Binder variants against a ribonuclease P protein

The binder covered a stretch of β-sheet on the ribonuclease P protein component from Bacteroidales, along with neighboring loops and helix edges. On this surface, hydrophobic side chains lay among arginines and lysines. The binder was a 64-residue miniprotein that met it with two helices and the loop between them. All structures and outcomes here were predicted by computation, and none was measured.

Target sequence: MSFRLYKKEKLRGEITVARLFDRSVEGNCSALVFPLRVAFSLNDRRAVKCPQFLVSIPKKRLHHAVDRVKMRRRVREAYRLNRHLLPPDLPVDIAFIYVASELKDYAAVERAVTRLLTKISQTLAPDSNDNQ

Starting binder sequence: QESKEERFSRIIDYVGNVLLREAGMGIEDLSDEKQQALLAAIDDLLDGKMTPAEFEAFLRRLMQ

Modelled complex:
Amino acid sequence: MSFRLYKKEKLRGEITVARLFDRSVEGNCSALVFPLRVAFSLNDRRAVKCPQFLVSIPKKRLHHAVDRVKMRRRVREAYRLNRHLLPPDLPVDIAFIYVASELKDYAAVERAVTRLLTKISQTLAPDSNDNQ
Amino acid sequence: QESKEERFSRIIDYVGNVLLREAGMGIEDLSDEKQQALLAAIDDLLDGKMTPAEFEAFLRRLMQ
Repeated sequence: MSFRLYKKEKLRGEITVARLFDRSVEGNCSALVFPLRVAFSLNDRRAVKCPQFLVSIPKKRLHHAVDRVKMRRRVREAYRLNRHLLPPDLPVDIAFIYVASELKDYAAVERAVTRLLTKISQTLAPDSNDNQ
Repeated sequence: QESKEERFSRIIDYVGNVLLREAGMGIEDLSDEKQQALLAAIDDLLDGKMTPAEFEAFLRRLMQ
């Protein structure tokens, strides 16, 4: 059932990503834990109430497609293993953006994802952490 | 025309180069507090709330 879990957690839409980086929209937030930047916002209007995320690895950052595929897999795995840091019914849209110019190892990526997920939870659900 | 994300990308590269050249460090070596301050400063630069001269002064304090 691993594919079922990822399907409902997958954030889609290029327009949604652009909206997340629009600083004029109230409720849009961001954080940086190198080599990742994150943009996030509550989307309580969508039917899917769990967190949804996407990973962007710009070609400018990693020129070879194989390296971009590797990095996307590292970010997705770090998310899957650490998503318990988010409330399971928090309808947050999350965009992870790679900002390094070289392929960082899994340990660096997992540290960043873990810290970023913690920051998201603290920002959007400060009273509900750790009781699940 | 260059998007805000492309401008952000150029600024983060510039910061990485300055930190390496002048302090022998990467962005990952900054404390969590300094990384969030850096993000806020880049956003202010992009929004015109901070001048290039003010951003350079911020970077010097960041490397302190």

Each design was made from the best one so far, called the working design, and compared with it. Target residues are labelled as such, and all others belong to the binder.

Following D43A, the binder was predicted to hold the target about as tightly as before. In helix 2, D43 had formed a salt bridge with target R23, whereas alanine only rested against it, so that bridge appeared dispensable. The starting sequence remained the working design.

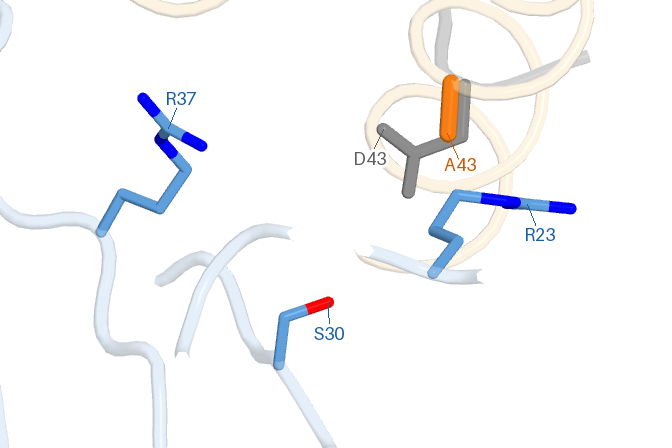
D43A is shown near target R23, S30 and R37, with the old side chain gray, the new one orange and target residues blue. Dashes in these pictures mark polar contacts in a single prediction; the discussion ignores those that don't recur across predictions.

S9E with I12F pushed predicted binding sharply downward. In helix 1, position 9 traded hydrogen bonds to target R61 for salt bridges to target R37 and K60. F12 packed against target L32 and V99, which I12 had only grazed. These plausible contacts did not explain the loss, and neither edit could be blamed alone. Both were dropped.

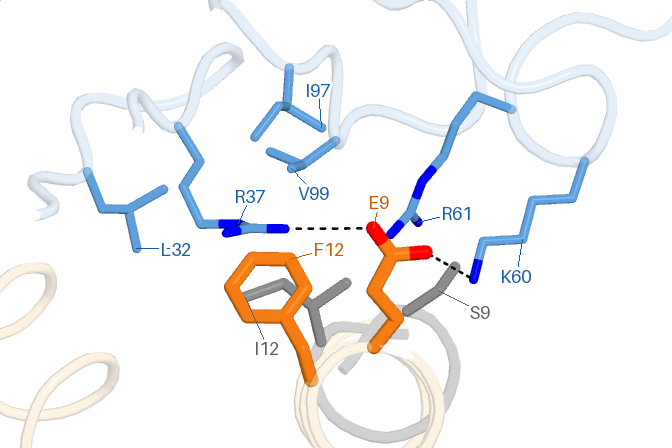
S9E and I12F are shown with target L32, R37, K60, R61 and V99.

The D32E substitution reduced predicted affinity and was not kept. D32, in helix 2, had paired with target K119, and the longer glutamate kept that salt bridge while also reaching target R115. The contacts gave no clear reason for the decline.

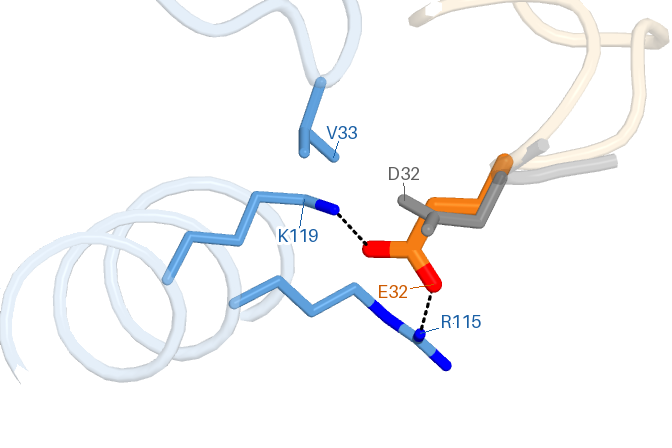
D32E is shown with target V33, R115 and K119.

I27M and Q36I, applied together, yielded a far looser binder in the prediction. Loop residue I27 had lain against target F34, and Q36 in helix 2 had hydrogen-bonded to the backbone of target L32, which an isoleucine side chain cannot do. The variant could not be placed reliably on the target, leaving its contacts unknown, and it was set aside.

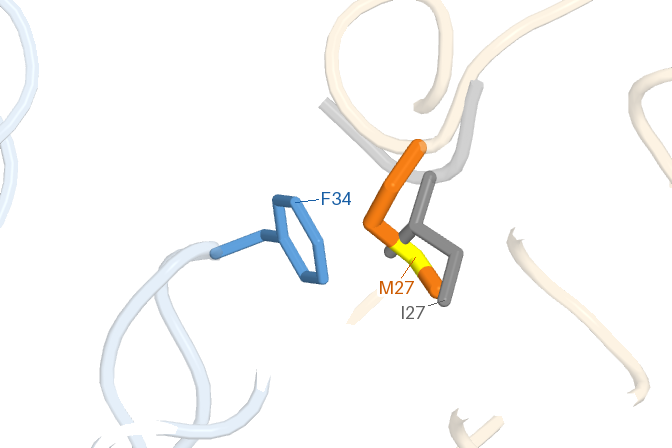
I27M is shown beside target F34, with the variant laid onto the earlier design's pose.

Following E5M and L46I, the binder was expected to bind more tightly. In helix 1, position 5 gave up a salt bridge with target R37 and settled against target F21 and I97. Nearby, I12 gained packing on target L32 and V99, and L39 on target R37. Position 46, in helix 2, made no steady contact before or after. Methionine's fit against hydrophobic side chains was a plausible cause, although the edits were never separated. This became the working design.

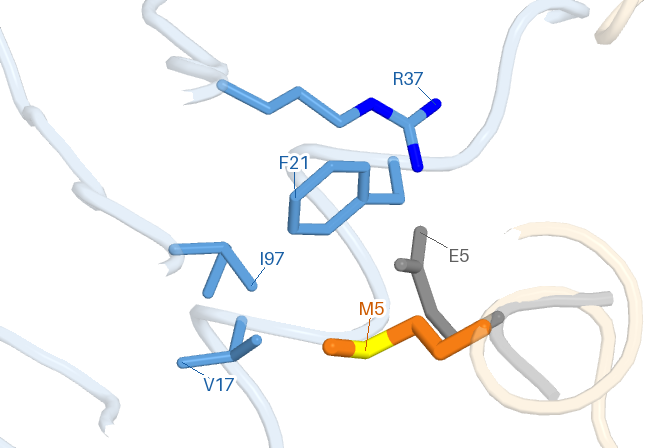
E5M is shown with target V17, F21, R37 and I97.

Basically, S9L pushed predicted binding upward. Serine had hydrogen-bonded to target R61, whereas leucine lay against target P58, R61 and V99. Proline, valine and the hydrocarbon stem of arginine offer a nonpolar surface, and covering it was probably worth more than the hydrogen bond. S9L joined E5M and L46I in the working design.

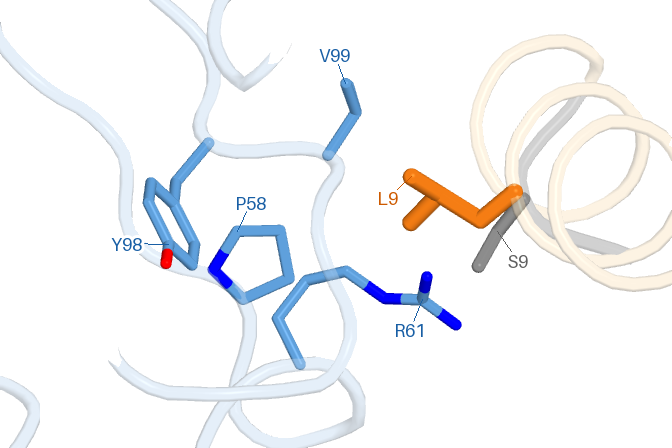
S9L is shown with target P58, R61, Y98 and V99.

The D32A and L39F substitutions together greatly reduced predicted affinity and were discarded. D32 had paired with target K119, while L39, in helix 2, had sat on the sheet against target S30, A31, L32 and R37. No dependable model of the complex emerged. The missing charge, crowding by the larger ring, or both could have been responsible.

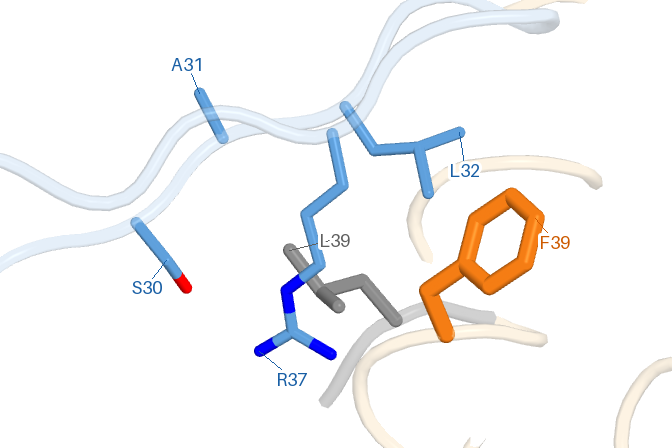
L39F is shown with target S30, A31, L32 and R37.

F8D, applied to the working design, yielded a much looser predicted binder. The ring of F8, in helix 1, had rested on target R37 and V99. The variant's position on the target was uncertain, but a small, charged aspartate presumably could not replace that broad nonpolar contact. F8 stayed.

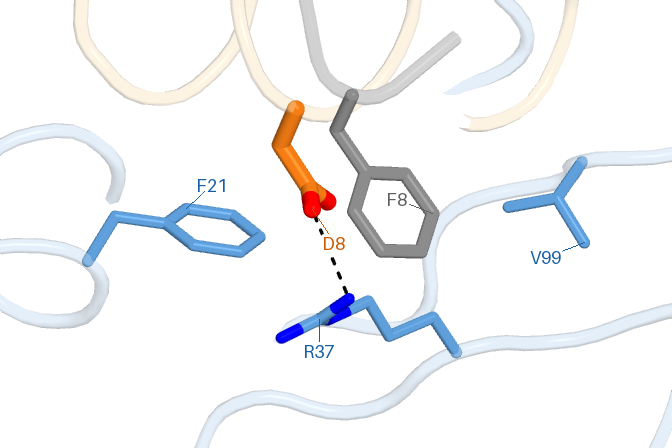
F8D is shown with target F21, R37 and V99.

Following L39E, the binder was predicted to bind far less tightly. Glutamate kept leucine's neighbors, hydrogen-bonded to target S30 and the backbone of target A31, and formed a salt bridge with target R37. Elsewhere, F8 lost contact with target V99, D32 with target K119, and Q36 with the backbone of target L32. Drawing a charge out of water may have cost more than the new bonds repaid, and the edit was dropped.

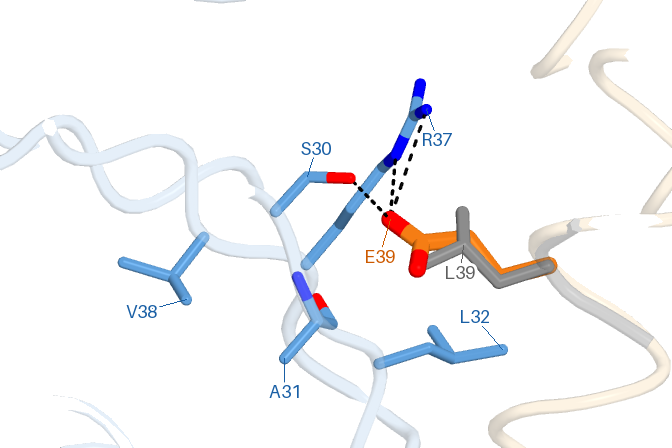
L39E is shown with target S30, A31, L32, R37 and V38.

L39Q pushed computed binding downward and was also left behind. Glutamine touched the same patch as leucine and hydrogen-bonded to target S30 and R37, while F8 again parted from target V99 and D32 from target K119. The milder loss than with glutamate suggested that polarity was unwelcome here and a negative charge more so.

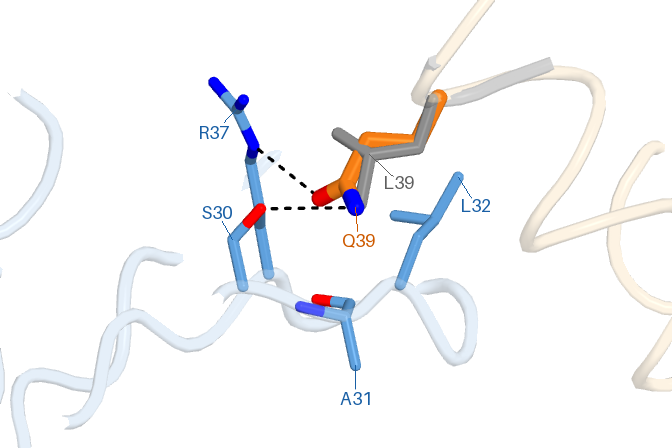
L39Q is shown with target S30, A31, L32 and R37.

The L39V substitution strongly reduced modelled affinity. Valine still touched target L32 and R37 but no longer reached target S30 and A31. Being hydrophobic was apparently not enough without the length to span the patch, so leucine was retained.

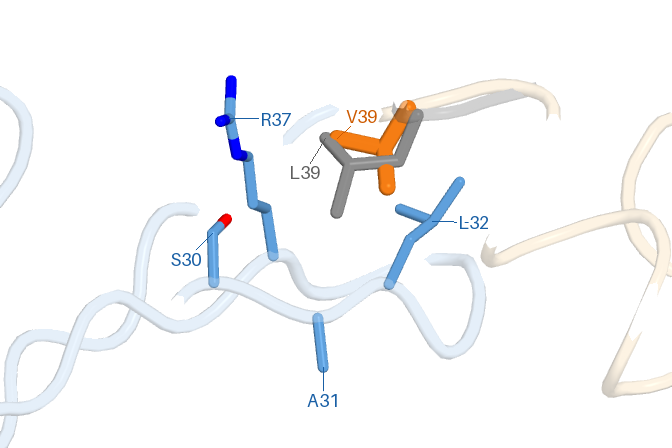
L39V is shown with target S30, A31, L32 and R37.

M5Q and F8D, applied together, yielded a far weaker predicted binder. Q5 kept methionine's contact with target F21 but lost target I97, and D8 replaced the ring's packing on target R37 and V99 with a salt bridge to that arginine. Since F8D alone had already been very damaging, the effect of M5Q could not be judged. Neither was kept.

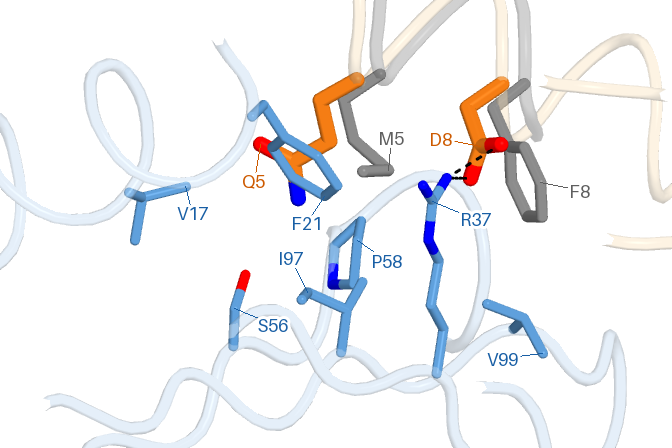
M5Q and F8D are shown with target F21, R37, I97 and V99.

Following F8Y and L9Y, the binder was expected to bind much less tightly. Y8 still lay on target R37 and V99, and Y9 on target P58, R61 and V99. In helix 2, Q36 gained contact with target A31 and D32 lost its bridge to target K119. Added bulk or poorly accommodated hydroxyl groups might have mattered, but the contacts did not settle the cause. The pair was rejected.

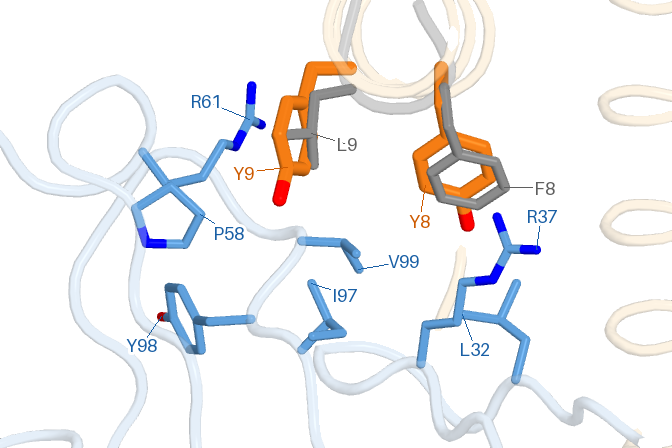
F8Y and L9Y are shown with target R37, P58, R61 and V99.

Basically, A40L with D43F left predicted binding where it was. Position 40, in helix 2, had no lasting contact with either side chain. In the working design, D43 had touched target R23, made a backbone hydrogen bond with it and paired with target R37. F43 instead packed on target R23, S30 and R37. That packing may have offset losses elsewhere, including the contact of I12 with target L32. The working design was unchanged.

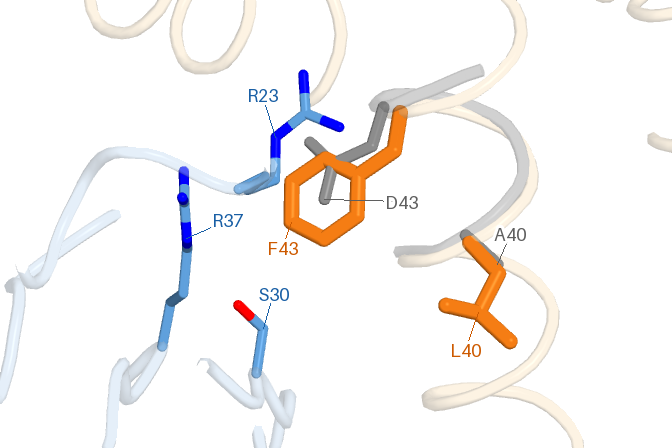
A40L and D43F are shown with target R23, S30 and R37.

The D13Y and Q36Y substitutions sharply reduced predicted affinity. In helix 1, D13 had formed a salt bridge with target R61, which tyrosine only brushed. Y36 exchanged the hydrogen bond to the backbone of target L32 for packing on target A31, L32 and K119, and D32 lost its bridge to that lysine. The lost polar contacts were a likely cause, though neither edit was isolated. Both were dropped.

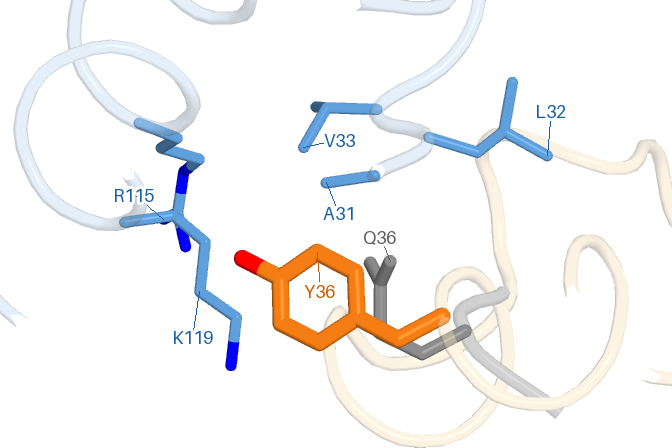
Q36Y is shown with target A31, L32, V33, R115 and K119.

L9R, applied to the working design, yielded a looser predicted binder and was not adopted. Arginine covered target P58, R61 and V99 as leucine had, but it brought a positive charge close to target R61. Repulsion probably took away from the value of that packing. Loop residue E28 also lost its salt bridge with target K104.

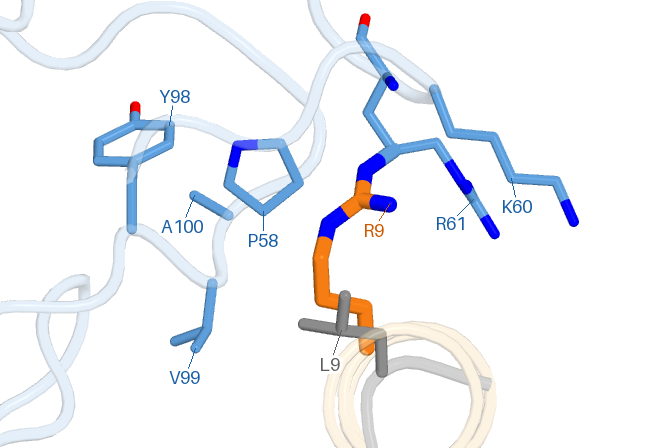
L9R is shown with target P58, K60, R61 and V99.

Following L9D, the binder was predicted to hold the target far less tightly, and no trustworthy bound arrangement was found. An acid might have seemed a natural partner for target R61, but aspartate offers little to replace leucine's packing there and on target P58 and V99. The position appeared to favor nonpolar surface over either charge, and L9 stayed.

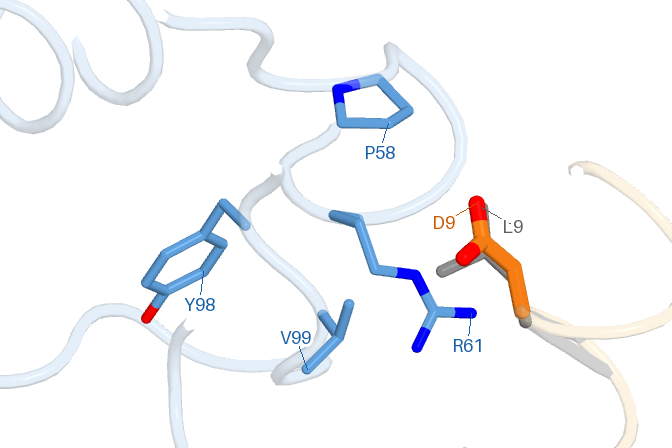
L9D is shown with target P58, R61, Y98 and V99, with the variant laid onto the earlier design's pose.

L39I pushed computed binding downward and was not kept. Isoleucine touched target S30, A31, L32 and R37, just as leucine had, but the surrounding contacts shifted. Q36 moved its hydrogen bond from the backbone of target L32 to that of target S30, I12 left target L32, and D32 left target K119. Branching close to the backbone, a feature shared with valine, may have altered how the helix sat on the sheet.

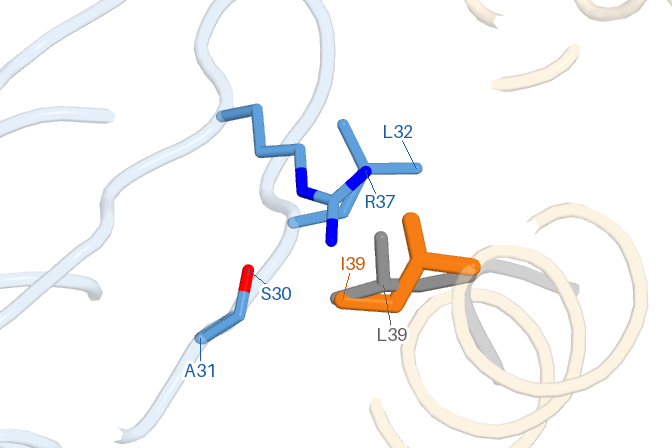
L39I is shown with target S30, A31, L32 and R37.

The best design overall carried E5M, S9L and L46I. It was predicted to bind far better than the starting sequence, and its interface was modelled with confidence.

Final binder sequence: QESKMERFLRIIDYVGNVLLREAGMGIEDLSDEKQQALLAAIDDLIDGKMTPAEFEAFLRRLMQ

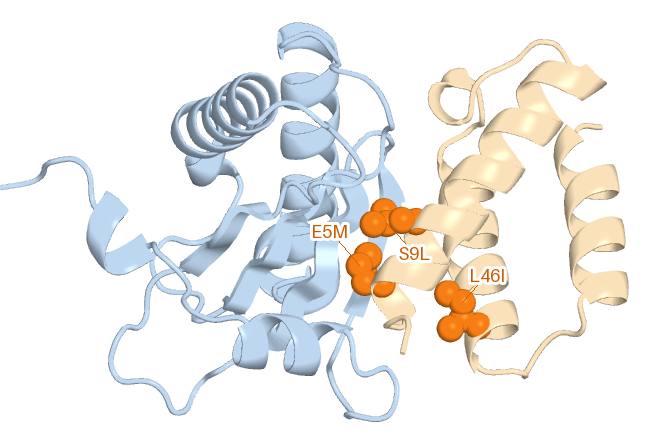
The whole final complex is shown with the target pale blue, the binder pale orange and the side chains that differ from the start as orange spheres.

Taken together, the predictions favored closely fitted hydrophobic side chains at the center of this interface. On helix 1, that meant phenylalanine at position 8 against target R37 and V99, and leucine at position 9 against target P58, R61 and V99. Methionine at position 5, against target F21 and I97, was favored too, though its gain was seen only alongside L46I. On helix 2, position 39 preferred leucine across target S30, A31, L32 and R37, with shorter, differently branched, polar and acidic replacements all faring worse.

Around that center, the favored design kept D13, E28 and D32 paired with target R61, K104 and K119, respectively. It also kept I12 and I27 on target F34, and Q35 and Q36 bonded to the target backbone. Of these positions, only 32 was edited alone, and there aspartate was preferred to glutamate. Positions 40 and 43 tolerated the edits tried. Despite the target's many basic residues, the predictions argued against placing acids at positions 8, 9 or 39, and against giving up well-fitted nonpolar packing there for extra salt bridges or hydrogen bonds.